Q: The target is a GGDEF domain-containing protein, possibly just one domain of it: MRPNLLKALRGMSEAELYAALYQDPLTGVLNRRAFDEVQSDAIALVDLDSLKWVNDTHGHRAGDQAIQELAVRLVLAFGPDAVFRIAGDEFVVVNGNREELADRLEKVRAAFPGFSFGTGATLCEADRDLRHDKAEREKSGDRAARGERPKWVP

The starting design is an 87-residue minibinder: MKETIIGDKRIMYSDSGYSLAIEDLETGKIVAIFNIPYEEYDEFKEELEKEFPELAKYVDAGKEYWDRRLAKFSKEELIERLEEVLR

Structure prediction before any mutation:
């Protein structure tokens, strides 16, 4: 064991230790580790559309702000204990009812249309449904093709 | 500090966007505070008092939320989990 690490950890507050372990520093929502410790059979995987385009066109600050806005809107819809950021542009939302999960996400998307989502009883099922959602939204034009200006960006 | 109203909620967040609070406009209570480090809570409350003094008295509800999360773990348990992650 590294004595300097243990001493440093013992010098941290409980809140600092918790945040290091379970919180996403950009958005303040729960992180991937927190999600891995949750049991739920009603899962949504949520993916911000066109983040690379936003970063490339308007800079990383604009991309970070888009991530933060999606996080806020998800927390408003589901509460802070239900929302996890698991990758740069990906969130997980858990709920007790899969149909309610999809219904609420559709309402969020009516106000903020810049994301795709999929639901399932497992993360794997949600991922397959997400890929289907992305494909359908590209066909309809609701999701921008690679390199094109997304509709949700003014 | 920035703010916006979404439905029956007021969202307040720092200029950096890393700290936010959610007010329920029907009750006037702060119902969620996240992305604010627990040790920075008093400073956030002071900043809120300057611009929105009526809301500052509800910051304690957000601290209660933090206290509930922290109560799930002992400090030793958090250290053990972090030690495993960093190994």
């Amino acid at each position: 064991m590294r004595p300097n690490l243990l001493k440093a950890l013992r010098g941290m507050s409980e809140a600092e230790l918790y945040a290091a372990l379970y919180q996403d520093p950009l958005t303040g929502v729960l992180n991937r580790r927190a999600f891995d410790e949750v049991q739920s059979d009603a899962i949504a995987l949520v993916d911000l559309d066109s983040l690379k385009w936003v970063n490339d066109t308007h800079g990383h600050r604009a991309g970070d702000q888009a991530i933060q806005e999606l996080a806020v809107r998800l927390v408003l819809a589901f509460g802070p204990d239900a929302v996890f950021r698991i990758a740069g542009d990906e969130f997980v939302v858990v709920n007790g009812n899969r149909e309610e999960l999809a219904d609420r996400l559709e309402k969020v998307r009516a106000a903020f249309p810049g994301f795709s989502f999929g639901t399932g009883a497992t993360l794997c099922e949600a991922d397959r449904d997400l890929r289907h959602d992305k494909a359908e939204r590209e066909k309809s034009g609701d999701r921008a093709a690679r390199g094109e200006r997304p509709k949700w960006v003014p | 500090m920035k703010e916006t109203i979404i439905g029956d909620k007021r969202i307040m967040y720092s200029d950096s966007g890393y700290s936010l609070a959610i007010e329920d406009l029907e009750t006037g209570k702060i119902v969620a505070i996240f992305n604010i480090p627990y040790e920075e809570y008093d400073e956030f409350k002071e900043e809120l008092e300057k611009e929105f003094p009526e809301l500052a008295k509800y910051v304690d509800a957000g601290k209660e939320y933090w206290d509930r999360r922290l109560a799930k773990f002992s400090k030793e348990e958090l250290i053990e989990r972090l030690e495993e992650v960093l190994r």

Where do they meet?

A: The structures and binding effects here are all computed, not measured, and may be mistaken. The binder's third helix lays Leu78, Ile79 and Leu82 against a hydrophobic helical patch that includes target Leu9, Leu17 and Leu21. Its second helix gathers Trp66, Arg69 and Leu70 around target Tyr18. The target's acidic Glu37 and Asp81 also take part.

Q: What is the binding consequence of Ile6Tyr, in the binder's first strand?

A: Predicted binding is essentially unaltered. Neither side chain keeps a hold on the target. Elsewhere, binder Glu23 gains a salt bridge to target Arg73, while binder Asn35 leaves target Gly28. The starting design remains the parent.

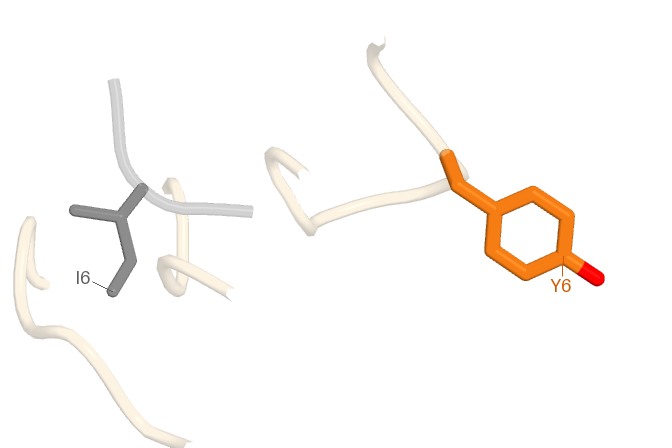
Ile6Tyr, with the old binder overlaid on the new pose, the old side chain gray and the new one orange; target residues, blue in close-ups, are too distant to appear here. In every panel, a dashed line is a polar contact in that particular model; the text follows the consensus of the predictions, so the two can differ.

Q: Is Leu82Glu, in the third helix, harmful or helpful to the complex?

A: Harmful, the predictions say. Leucine nestles against target Leu9, Ala20 and Leu21. Glutamate still reaches the leucines but loses Ala20, and probably pays a price for bringing a charge into such an oily patch. The parent keeps Leu82.

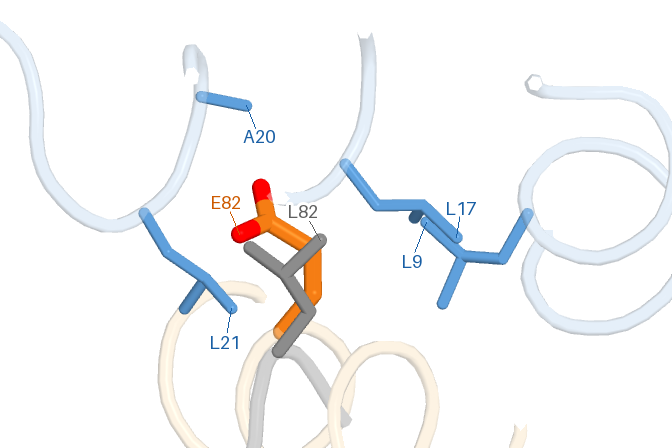
Leu82Glu beside target Leu9, Leu17, Ala20 and Leu21.

Q: Up, down or flat: binding after Ile11Arg, in the second strand?

A: Flat, as modelled. Neither residue engages the target consistently. Binder Ile30 picks up target Val72 and binder Asn35 loses target Gly28, and the substitution is not kept.

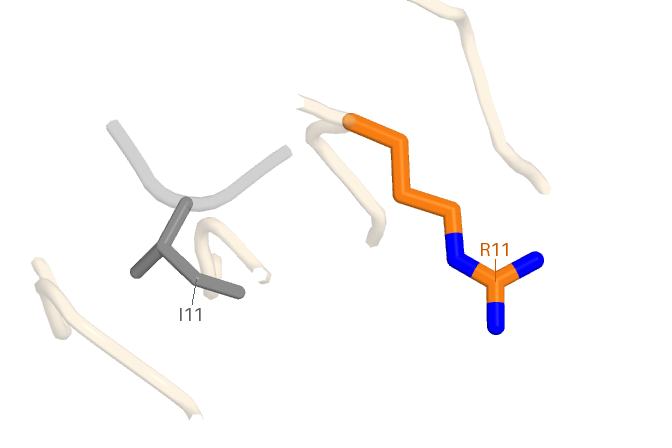
Ile11Arg, with the old binder overlaid on the new pose and no target residue near enough to show.

Q: What does Tyr65Glu, in the second helix, do to binding?

A: It leaves predicted binding about the same. Tyrosine rests on target Pro80 and Asp81 and hydrogen-bonds to the latter. Glutamate gives that up and puts a negative charge near Asp81, so the tyrosine seems to offer little net benefit. The parent stands.

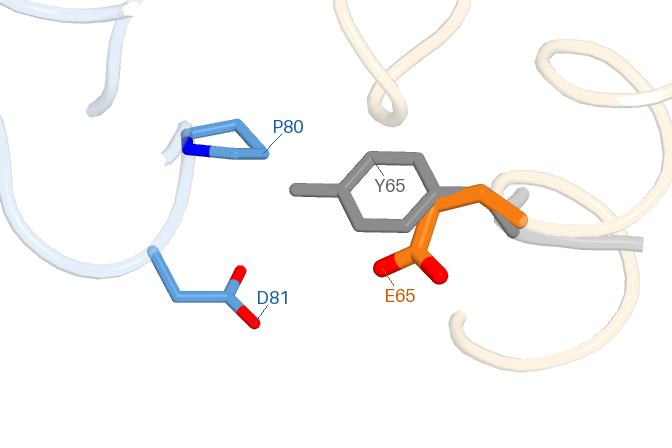
Tyr65Glu beside target Pro80 and Asp81.

Q: Does Glu39Asp, in the first helix, help or harm?

A: Neither; it is predicted to be roughly neutral. The shorter acid gains a hydrogen bond to target Ser13 but remains near the like charge of target Glu16. It is not carried forward.

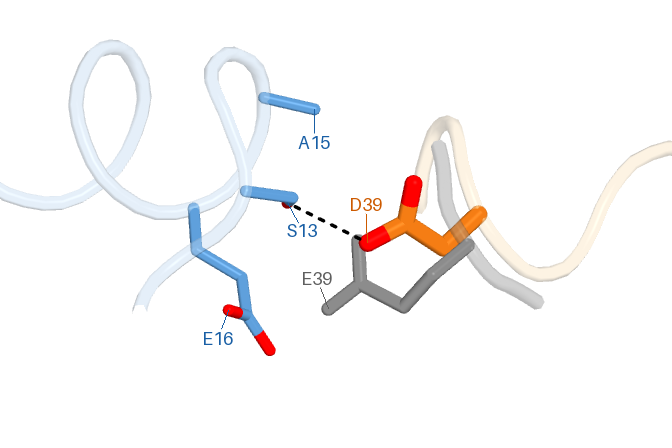
Glu39Asp with target Ser13, Ala15 and Glu16.

Q: Is binding up, down or flat after Tyr18Ile, in the binder's third strand?

A: Flat in the prediction. The tyrosine has no lasting target contact, and isoleucine only grazes target Gly28 and Pro80, apparently too lightly to matter. The parent is unchanged.

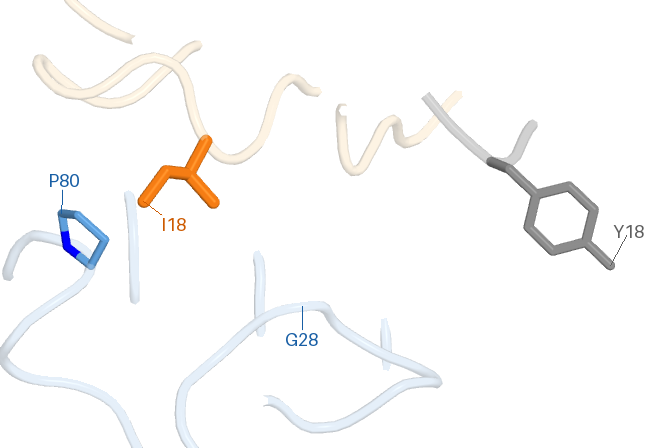
Binder Tyr18Ile near target Gly28 and Pro80, with the old binder overlaid on the new pose.

Q: How does binding respond to Tyr65Leu, in the second helix?

A: Predicted binding is greatly enhanced, and this mutant becomes the parent. Leucine stays against target Pro80 and lets go of Asp81. Farther off, salt bridges form from binder Glu3 to target Arg73 and from binder Arg10 to target Glu69, although that Arg10 also approaches the positive Arg73. A compact nonpolar side chain may suit the proline and let the binder's strands settle differently, but the local contacts alone do not explain so large a gain.

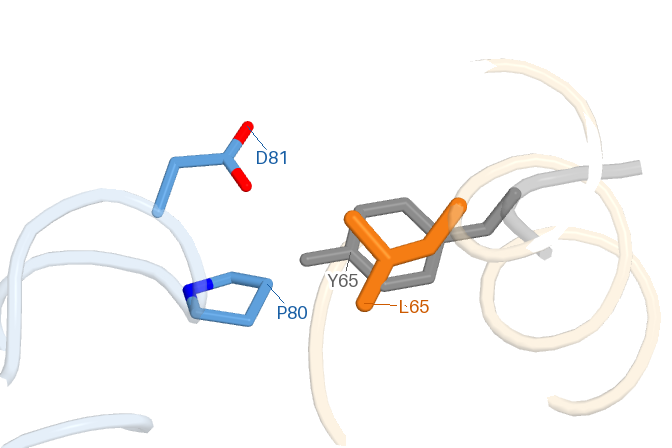
Tyr65Leu beside target Pro80 and Asp81.

Q: Is Leu20Ile, in the third strand, helpful or harmful?

A: Harmful, as computed, so Leu20 stays. Leucine just brushes target Leu76, and isoleucine does not keep even that. Binder Ser19 also loses Leu76, and binder Phe34 loses target Gly28 and Val29. Branching closer to the backbone may disturb how the neighbouring residues sit.

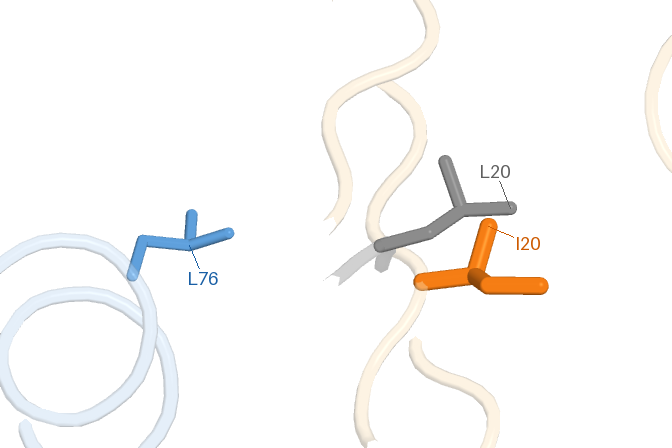
Leu20Ile near target Leu76.

Q: Which way does binding go with Arg81Trp, in the third helix?

A: Sharply down in the prediction. Arginine lies against target Leu21, hydrogen-bonds to target Tyr22 and forms a salt bridge with target Glu37. Tryptophan retains only Leu21, which suggests that bulk cannot replace those polar links. Binder Arg10 also loses its bridge to target Glu69. The mutant is set aside.

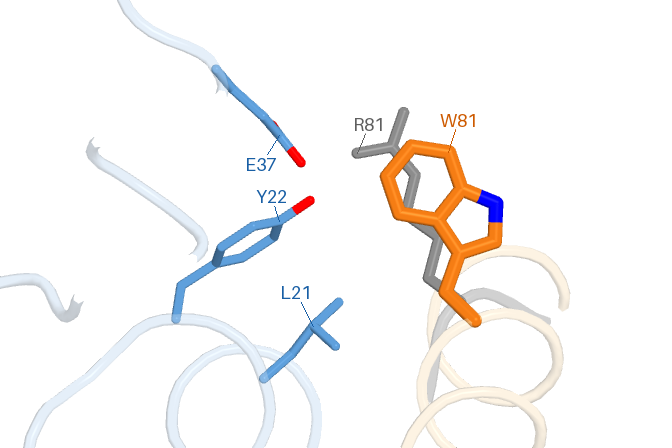
Arg81Trp with target Leu21, Tyr22 and Glu37.

Q: What is the consequence of Glu3Gly, in the first strand?

A: Reduced predicted binding, so the parent keeps Glu3. Glycine cannot form the salt bridge to target Arg73, and the bridge from binder Arg10 to target Glu69 goes too. New contacts elsewhere, such as binder Asp15 against target Pro80, apparently do not compensate.

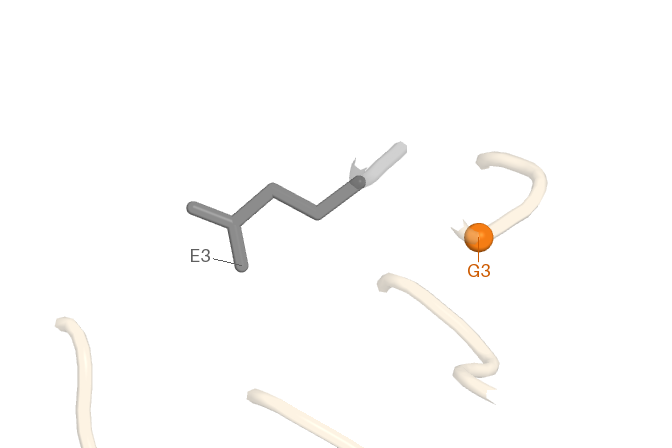
Glu3Gly, with the old binder overlaid on the new pose and no target residue within range.

Q: Does Arg69Met, in the second helix, harm or help the complex?

A: It is predicted to be very harmful. Arginine lies along target Tyr18 and Leu30, hydrogen-bonds to the backbone of target Pro80 and pairs with target Asp81. Methionine, flexible but uncharged, keeps only Tyr18. The salt bridges from binder Glu3 and Arg10 vanish as well, so Arg69 may help position the whole binder. It stays.

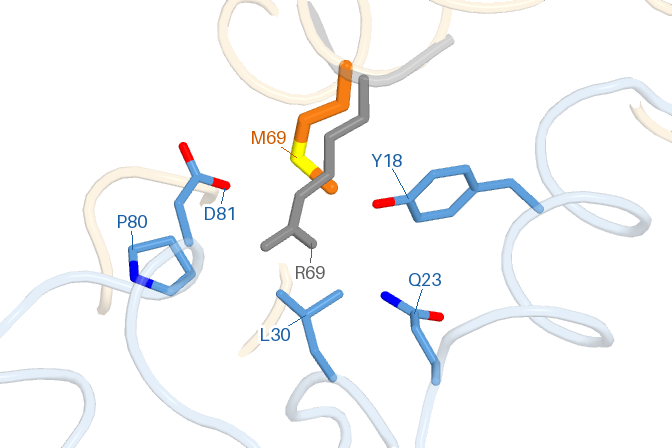
Arg69Met among target Tyr18, Gln23, Leu30, Pro80 and Asp81.

Q: Up, down or flat: binding after Glu3Phe, in the first strand?

A: Down, as modelled, and the parent stands. The ring finds no stable contact to replace the bridge to target Arg73, and binder Arg10 again parts from target Glu69. Since a tiny residue and a large one both fall short, the missing negative charge is the likely cause.

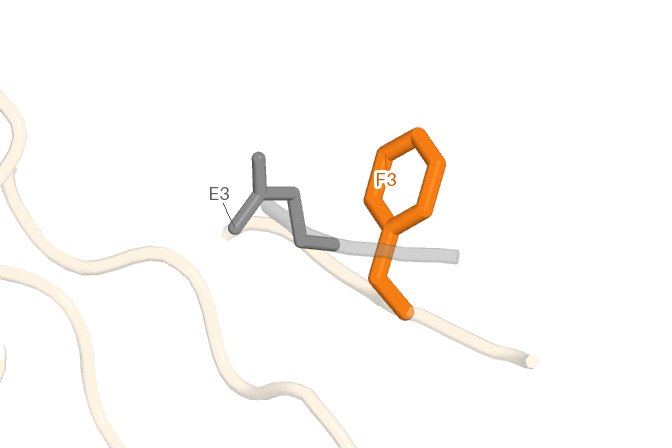
Glu3Phe, with the old binder overlaid on the new pose and no target residue close enough to draw.

Q: How would you sum up Arg10Lys, in the binder's second strand?

A: Enhanced predicted binding, and this mutant becomes the parent. Lysine, like arginine, pairs with target Glu69 while sitting near target Arg73, and binder Ser19 slips off target Leu76. The contacts do not explain the gain, though a smaller charged group might fit more easily beside Arg73.

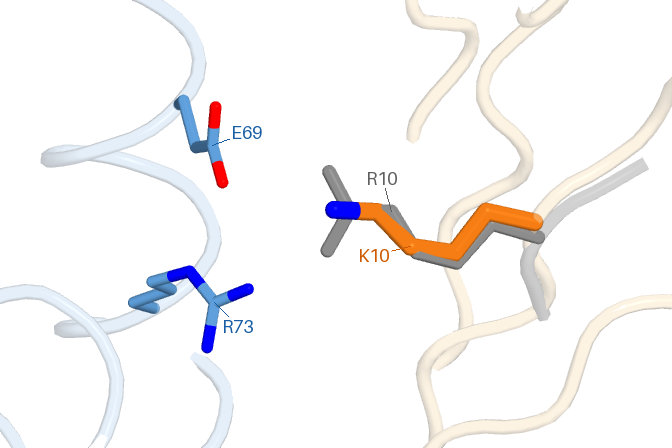
Binder Arg10Lys with target Glu69 and Arg73.

Q: Is Phe34Val, in a binder loop, harmful or helpful?

A: Harmful, by prediction. The ring covers target Gly28, Val29, Val72 and Val75, whereas valine only skims the surface, and binder Asn35 no longer rests against target Thr27. Valine is probably too short to fill this largely nonpolar spot. Phe34 is retained.

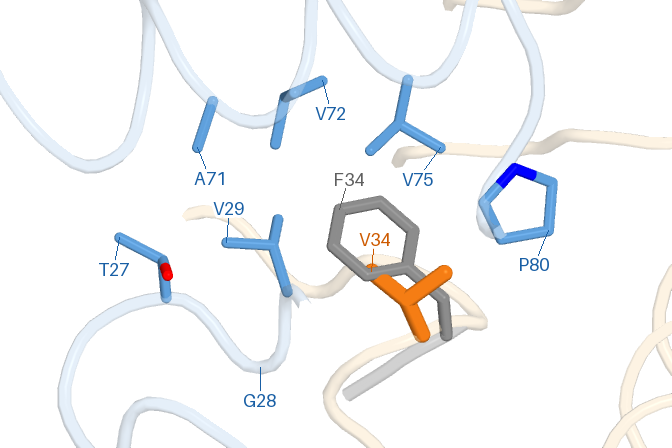
Phe34Val with target Thr27, Gly28, Val29, Ala71, Val72, Val75 and Pro80.

Q: Does binding rise, fall or hold with Arg81Phe, in the third helix?

A: It is predicted to fall steeply. Like tryptophan, phenylalanine keeps target Leu21 but forfeits the links to Tyr22 and Glu37, reinforcing the idea that this position needs a charged hydrogen-bond donor. Binder Lys10 also loses its bridge to target Glu69. The parent is unchanged.

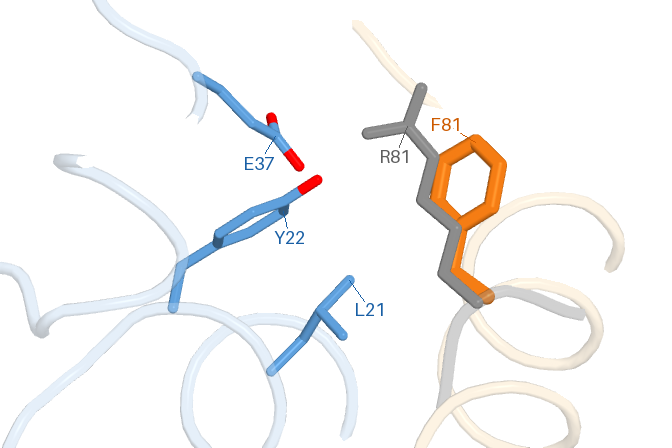
Arg81Phe with target Leu21, Tyr22 and Glu37.

Q: What happens to binding with Leu20Phe, in the third strand?

A: Predicted binding is greatly reduced, and the substitution is dropped. The light touch on target Leu76 disappears, as do the salt bridges from binder Glu3 and Lys10. Taken with the isoleucine result, this suggests that leucine's shape matters mainly for seating the strands.

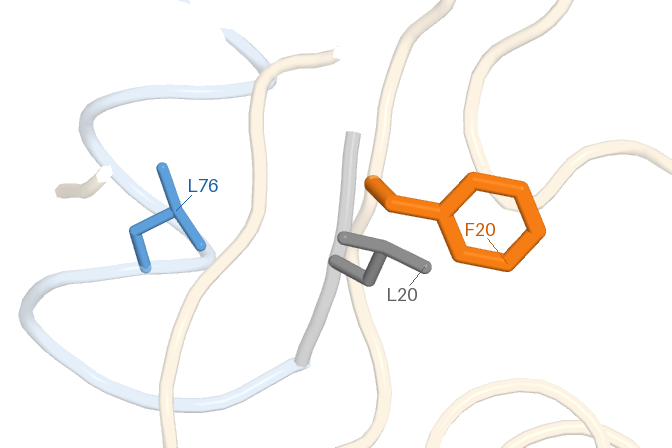
Leu20Phe near target Leu76.

Q: Is Arg69Phe, in the second helix, helpful or harmful?

A: Very harmful, as computed. The ring touches target Tyr18 and Asp81 but loses Leu30, the hydrogen bond to Pro80 and the salt bridge to Asp81. Binder Ile33 gains contact with target Gln68 and Val72, while binder Glu3 and Lys10 lose their bridges. As with methionine, nonpolar contact seems a poor substitute for arginine's polar head, and the parent keeps Arg69.

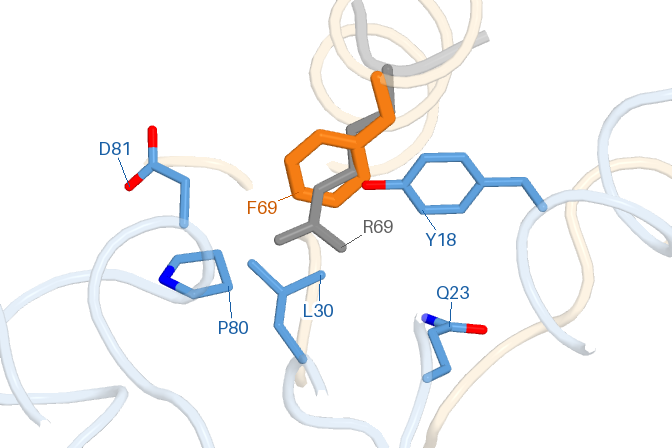
Arg69Phe among target Tyr18, Gln23, Leu30, Pro80 and Asp81.

Q: Which design comes out best overall?

A: The one carrying Tyr65Leu and Arg10Lys, which has a confidently modelled interface and is predicted to bind far better than the start: MKETIIGDKKIMYSDSGYSLAIEDLETGKIVAIFNIPYEEYDEFKEELEKEFPELAKYVDAGKELWDRRLAKFSKEELIERLEEVLR

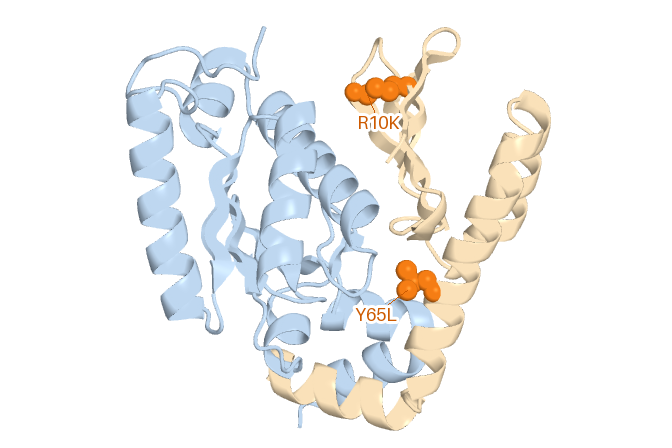
The final complex, with the target pale blue, the binder pale orange, and binder Lys10 and Leu65 as orange spheres.

Q: So what does this target want from a binder?

A: The predictions favor hydrophobic contact supported by well-placed charges. Binder Leu78, Ile79 and Leu82 cover the target's leucine patch, and binder Trp66, Leu70 and Phe73 surround target Tyr18, though of these only Leu82 is tested by substitution. Binder Phe34 supplies a large ring for the surface around target Val29 and Val72, and leucine at binder position 65, beside target Pro80, does much better than tyrosine or glutamate.

Among the charges, they favor arginines at binder positions 69 and 81, facing target Asp81 and Glu37 respectively, an acid at position 3 for target Arg73, and lysine over arginine at position 10 for target Glu69. They disfavor trading Arg69 or Arg81 for hydrophobic bulk, removing the charge of Glu3, putting an acid at position 82, shrinking Phe34, or reshaping Leu20, even though it hardly meets the target.